# Reading a Helical Binder Against a Paenibacillus ATPase

The surface at stake is a groove-like patch on an AAA family ATPase from Paenibacillus; the chain shown may be only one domain of it. One side is helical and holds the target's Glu10, Asn11, Tyr13 and Thr14. Next to it lies a stretch from Asp40 to Ser49, with Val44 and Thr45 on a helix and Ile46 to Asn48 in a loop. The rest comes from Ser93 to Leu96 and from Gln126 to Lys130. The patch is mixed: greasy at Val44 and Leu96, acidic at Glu10, and rich in exposed backbone around Tyr95 and Thr127.

The binder is a 92-residue minibinder made of helices. Its helix 4 lies across most of this patch, while the loop and helix 2 near its start cover the target's Asn48 and Ser93 to Leu96. Structures and binding effects alike come from a prediction model; none has been measured at the bench.

Target sequence: MFNNLRSEIENFYTSTADFMFVDGYSGTGKSLFAMHICEDINRVTIINSAVLTNVPSSGSEKEFIISLLRKMDLNPLRKTTLELEAQLLLTISQYLILVIDDSQNLLISNRLILKHFSLLSRVVDQTNIKVLYMGTLPFQSHIESMNIANINRRSIHYSLIA

Starting binder, the first template: SLLAQASSQNPLKAFLDAGDGEAGDEVRFAVLQVLEEKAEEAKEKGDTTAARIILMIARRFRDIVRKYLGNEEMLERIEEIIEIVEEVIEEN

## 1. Variant S7A

Q: Could you possibly give me your verdict on S7A: a help, a hindrance, or neither for binding the target?

A: Neither, really; predicted binding stays about the same, and the template is unchanged. Ser7 sits on the binder's helix 1, where it only grazes the target's Ile46. Ala7 has no lasting contact at all. The model also loses a hydrogen bond from the binder's Asn10 to the backbone of the target's Asn48, yet the prediction hardly moves. Ser7 probably contributes little because it sits at the fringe of the interface.

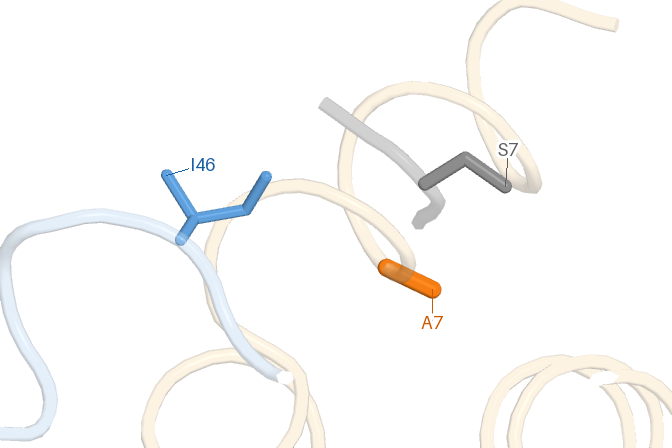
Close-up of S7A with the target's Ile46; the old side chain is gray, the new one orange and the target's residue blue. The close-ups each come from a single predicted structure, whose polar contacts are dashed; the text counts only contacts that most of the models share.

## 2. Variant R52L

Q: Can R52L be regarded as beneficial for engagement of the target?

A: No, it is inconsequential in the prediction, and the starting design remains the template. Arg52, on helix 4, lies against the target's Glu10 and Thr14 and hydrogen-bonds to Asn11 and Thr14. Leu52 still lies against Glu10 and Thr14 but cannot make those hydrogen bonds, and the binder's Thr49 loses its packing on Glu10. The likely reading is that the contact Leu keeps roughly offsets the polar contacts it gives up.

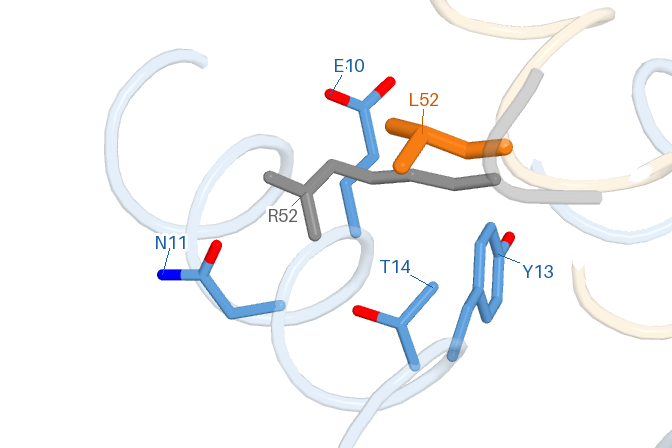
Close-up of R52L with the target's Glu10, Asn11, Tyr13 and Thr14.

## 3. Variant R52K

Q: What happens to affinity for the target when R52K is introduced into the binder?

A: Affinity rises, according to the prediction, and R52K joins the template. The change is at the same helix 4 position, but this time the positive charge stays. Lys52 gives up Arg52's hydrogen bonds to the target's Asn11 and Thr14, keeps its packing on Glu10 and Thr14, and adds Tyr13. Elsewhere, the binder's Met56 gains contact with the target's Lys130. A positive side chain plausibly suits a spot beside acidic Glu10, but Arg is positive too, so the contacts don't settle why Lys does better.

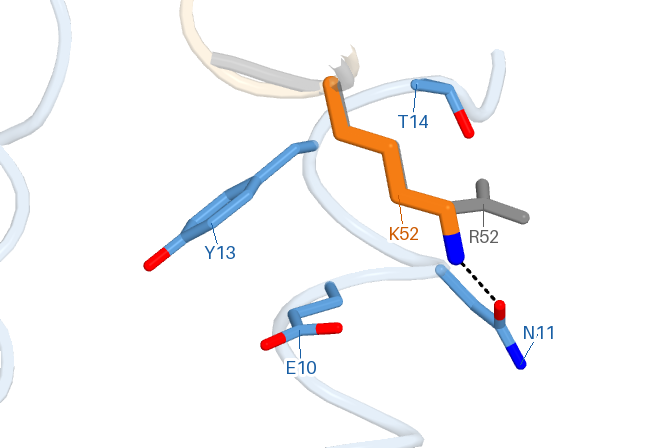
Close-up of R52K with the target's Glu10, Asn11, Tyr13 and Thr14.

## 4. Variant I57A

Q: How would I57A change the interaction with the target?

A: It would strengthen it, the model predicts, and the template now carries I57A alongside R52K. Ile57 is on helix 4, packed against the target's Thr45 and Leu96. Ala57 is much smaller: it keeps Leu96 and lets go of Thr45. On contacts alone this looks like a loss, so the list doesn't explain the gain. One possibility is that the branched Ile is a little too bulky here and the small Ala fits with less strain.

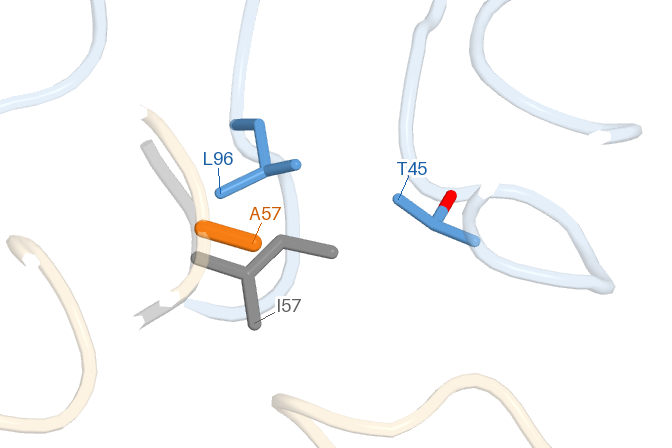
Close-up of I57A with the target's Thr45 and Leu96.

## 5. Variant K52D

Q: What is the expected binding outcome of K52D?

A: Probably diminished binding, and by a large margin; the template keeps Lys52. In the template, Lys52 packs on the target's Glu10 and Thr14. Asp52 reverses the charge, placing one acid close to another at Glu10, while touching Tyr13 and Thr14. The binder's Asn10 and Pro11 pick up contacts with the target's Asn48 and Thr45, though Lys38 loses Ile46. Repulsion between the two negative charges is the likeliest cause, and the new contacts don't make up for it.

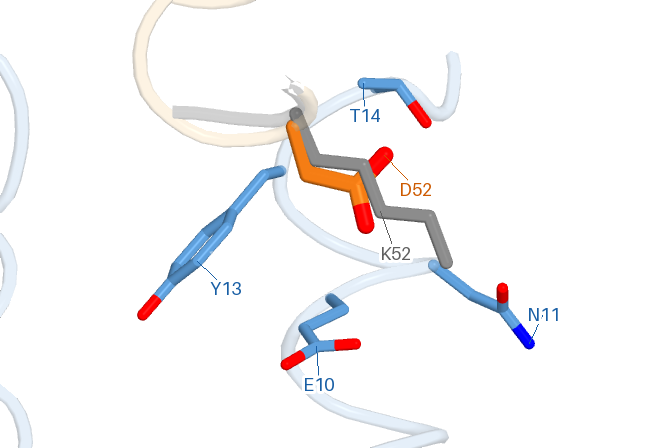
Close-up of K52D with the target's Glu10, Asn11, Tyr13 and Thr14.

## 6. Variant M56S

Q: Is this binder improved by M56S?

A: It appears not; predicted binding worsens greatly, and the template keeps Met56. This residue sits midway along the contacting face of helix 4, where its long, greasy side chain touches the target's Tyr13, Leu96 and Lys130. With Ser56, the model can no longer place the binder on the target with any certainty, so there are no trustworthy new contacts to compare. Ser is short and polar, and it probably can't replace the nonpolar contact that Met supplies.

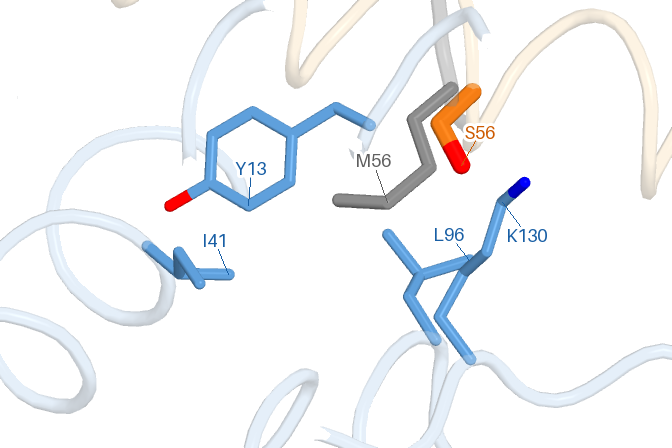
Close-up of M56S with the target's Tyr13, Ile41, Leu96 and Lys130.

## 7. Variant S8D

Q: Could you possibly give me your verdict on S8D: a help, a hindrance, or neither for binding the target?

A: Neither, really; the prediction stays about level and the template stands. Ser8 is on helix 1, close to the target's Ile47 but touching it only lightly. Asp8 has the same slight contact. Adding a negative charge seems to matter little here, probably because the side chain has so little to do with the target in either form.

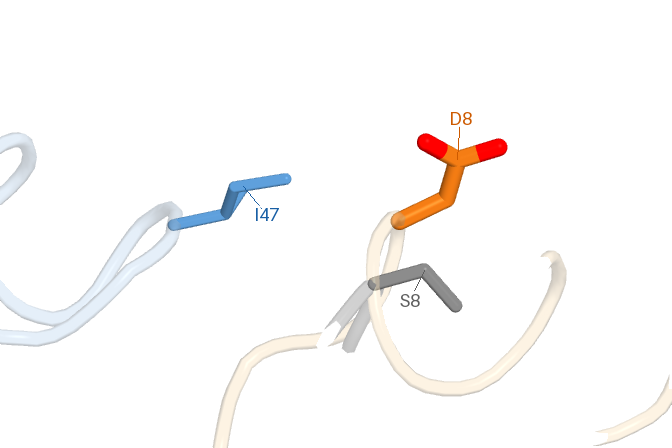
Close-up of S8D with the target's Ile47.

## 8. Variant L16Y

Q: Can L16Y be regarded as beneficial for engagement of the target?

A: No, it is inconsequential: predicted binding is about the same, and Leu16 stays in the template. Leu16 lies on helix 2 and packs on the target's Ser93. Tyr16 packs on Ser93 as well, and the binder's Asn10 gains contact with the target's Asn48. The larger aromatic ring reaches no additional target residue, which may be why the extra size earns nothing.

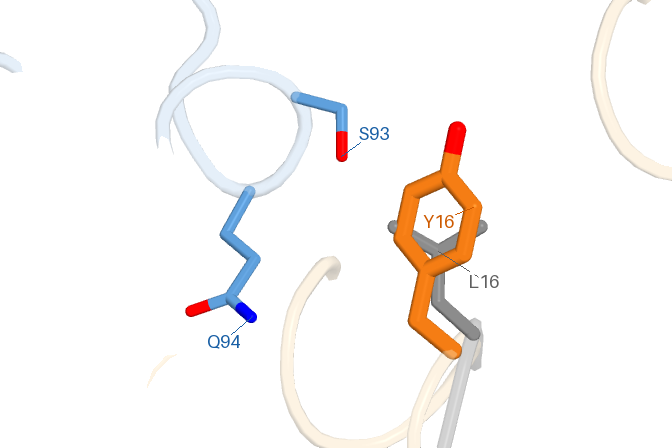
Close-up of L16Y with the target's Ser93 and Gln94.

## 9. Variant I54M

Q: What happens to affinity for the target when I54M is introduced into the binder?

A: Affinity rises in the prediction, and I54M joins R52K and I57A in the template. Ile54, on helix 4, packs on the target's Val44, and Met54 does the same, so the direct contact is like for like: one nonpolar side chain against another. The difference shows up nearby, where the binder's Lys52 now forms a salt bridge with the target's Glu10. That pairing of opposite charges may account for part of the gain, though the model doesn't show how much.

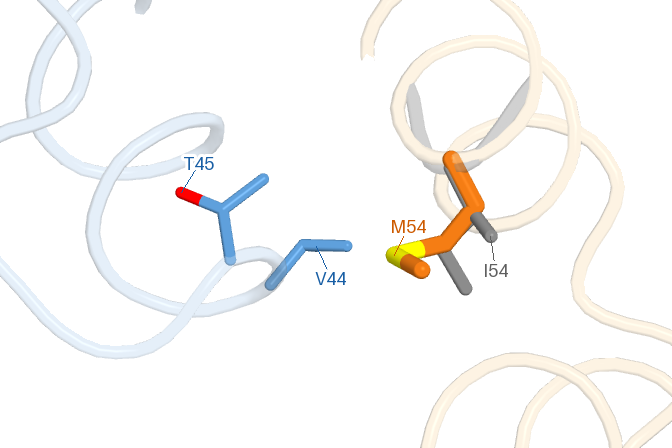
Close-up of I54M with the target's Val44 and Thr45.

## 10. Variant R60M

Q: How would R60M change the interaction with the target?

A: It would weaken it, by the model's estimate, so Arg60 stays in the template. Arg60 sits further along helix 4 and does two jobs: it hydrogen-bonds to the backbone of the target's Ser93, Tyr95 and Thr127, and it packs on Leu96, Asn128 and Ile129. Met60 keeps only the packing on Leu96 and Asn128. Met is long enough to lie on the surface but can't form Arg's hydrogen bonds, and that loss is the probable reason for the decline.

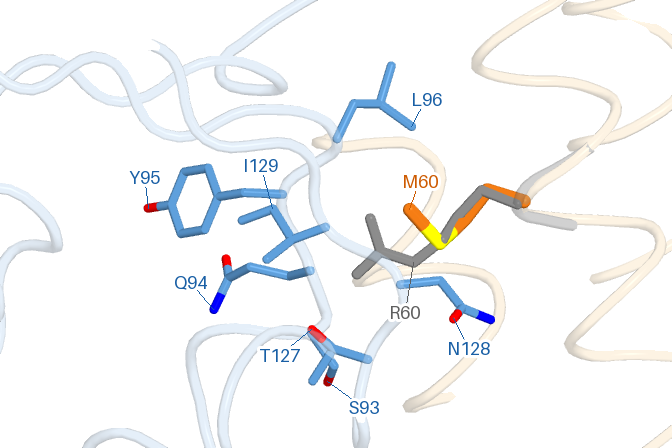
Close-up of R60M with the target's Ser93, Gln94, Tyr95, Leu96, Thr127, Asn128 and Ile129.

## 11. Variant M54F

Q: What is the expected binding outcome of M54F?

A: Probably diminished binding, so the template keeps Met54. At this helix 4 position, Met54 packs on the target's Val44. Phe54 covers Val44 and reaches Thr45 too, so the contact list grows while the prediction drops. Both side chains are nonpolar, which points to shape instead: the rigid aromatic ring may fit this spot less comfortably than flexible Met.

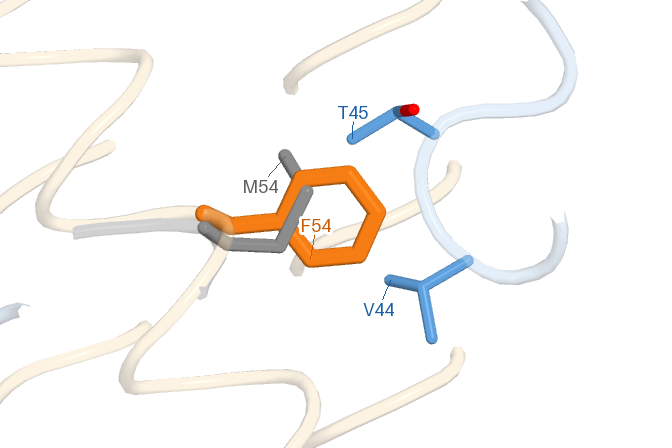
Close-up of M54F with the target's Val44 and Thr45.

## 12. Variant M56W

Q: Is this binder improved by M56W?

A: It appears not; predicted binding worsens greatly, and Met56 remains. Trp56 keeps all of Met56's partners on the target, Tyr13, Leu96 and Lys130, and adds Ile41 and Ile97. The binder's Asn10 also gains packing on Gln94. Against that, the binder's Asp63 loses its hydrogen bond to the target's Asn128. Trp is nonpolar enough for the site but far larger than Met, so the likely trouble is that it fits only by disturbing its surroundings.

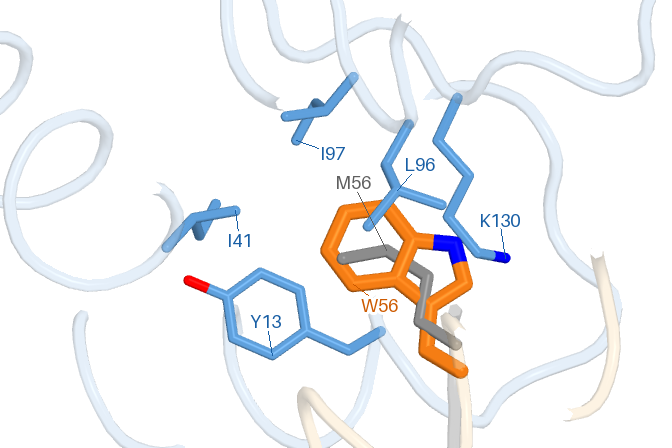
Close-up of M56W with the target's Tyr13, Ile41, Leu96, Ile97 and Lys130.

## 13. Variant A6V

Q: Could you possibly give me your verdict on A6V: a help, a hindrance, or neither for binding the target?

A: Neither, really; the predicted binding is about the same and the template doesn't change. Ala6 is on helix 1, with no more than a glancing contact with the target's Ile46. Val6 is slightly larger and greasier, yet it has no steady contact with the target. A side chain this far out on the edge probably has little influence on binding.

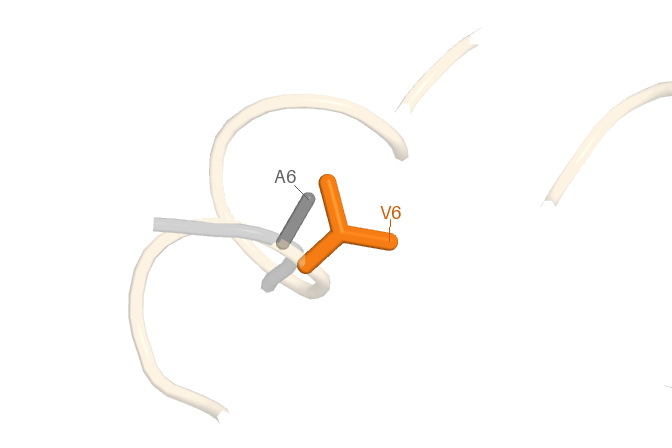
Close-up of A6V, where no target residue is close enough to be drawn.

## 14. Variant A50L

Q: Can A50L be regarded as beneficial for engagement of the target?

A: No, it is detrimental in the prediction, and Ala50 stays. Ala50 sits near the start of helix 4 and packs on the target's Val44. Leu50 offers more nonpolar surface, yet its contact with Val44 is weaker, not stronger. The likely explanation is limited space: the small Ala lets the helix sit close, and a bulkier side chain doesn't fit in the same way.

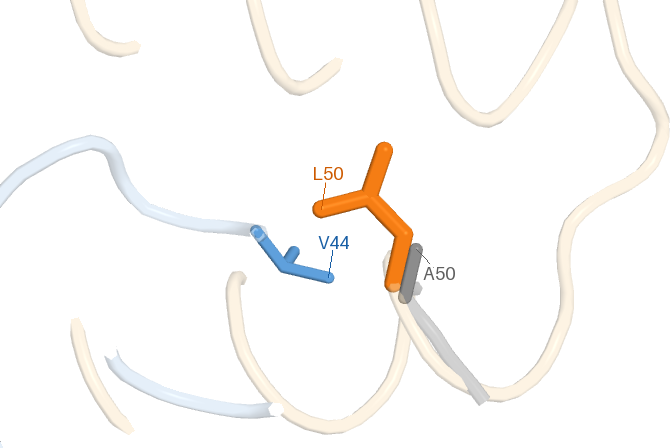
Close-up of A50L with the target's Val44.

## 15. Variant M56Q

Q: What happens to affinity for the target when M56Q is introduced into the binder?

A: Affinity falls sharply, the model predicts, and the template keeps Met56. Gln56 is close to Met in length but ends in a polar group. The template's contacts with the target's Tyr13, Leu96 and Lys130 can't be compared with new ones, because the model finds no position for this binder that it trusts. Since the size is similar, polarity is the probable culprit.

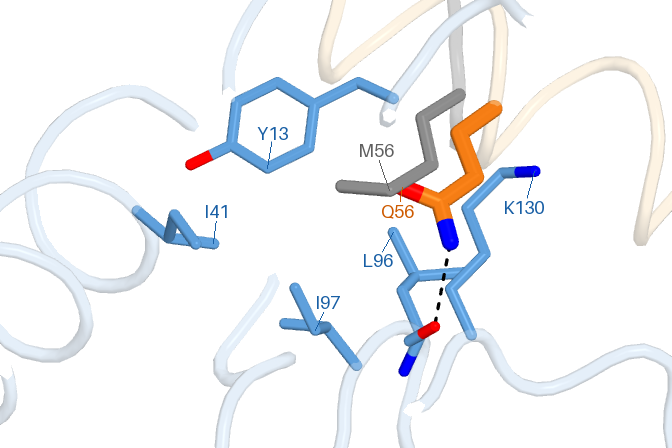
Close-up of M56Q with the target's Tyr13, Ile41, Leu96, Ile97 and Lys130.

## The design that results

The best design is the start plus R52K + I57A + I54M, and its predicted binding is far better than the start's. The model is confident of how it sits on the target.

Final binder: SLLAQASSQNPLKAFLDAGDGEAGDEVRFAVLQVLEEKAEEAKEKGDTTAAKIMLMAARRFRDIVRKYLGNEEMLERIEEIIEIVEEVIEEN

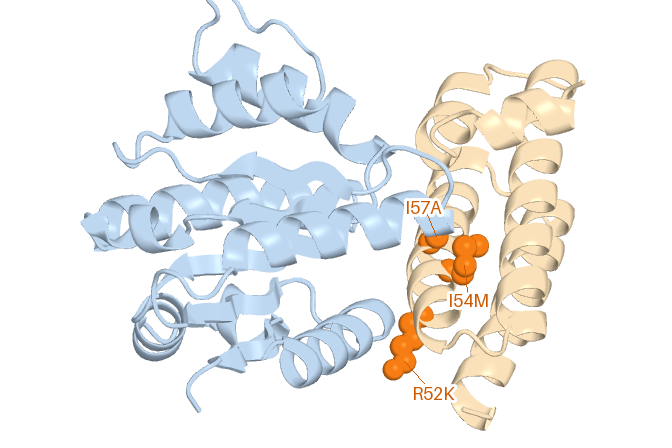
The whole final complex, with the target in pale blue, the binder in pale orange and the side chains that differ from the start as orange spheres.

## What this target wants from a binder

The predictions favor a binder whose helix 4 carries most of the interface. Position 56, facing the target's Tyr13, Leu96 and Lys130, is the most demanding one tested: it favors a nonpolar side chain of about Met's size. Small polar Ser, polar Gln and oversized Trp are all predicted to cost a great deal.

Position 52, beside the target's Glu10, favors Lys. Leu roughly matches Arg there, so a positive charge isn't strictly required, but a negative one is best avoided. Position 60 favors Arg, which can hydrogen-bond to exposed backbone and pack at the same time.

Along the target's Val44, the predictions favor modest nonpolar side chains: Ala at position 50, and Met over both Ile and Phe at position 54. Ala also does better than Ile at position 57, near Leu96, though the contacts don't prove why. More contacts aren't always better, as Trp56 and Phe54 both show.

Positions 6, 7 and 8 on helix 1 tolerate the changes tried, as does position 16 on helix 2, so they offer little leverage. Thr49, Ile53 and Leu12 also touch the target in the final model, but no variant tests them, so their importance remains open.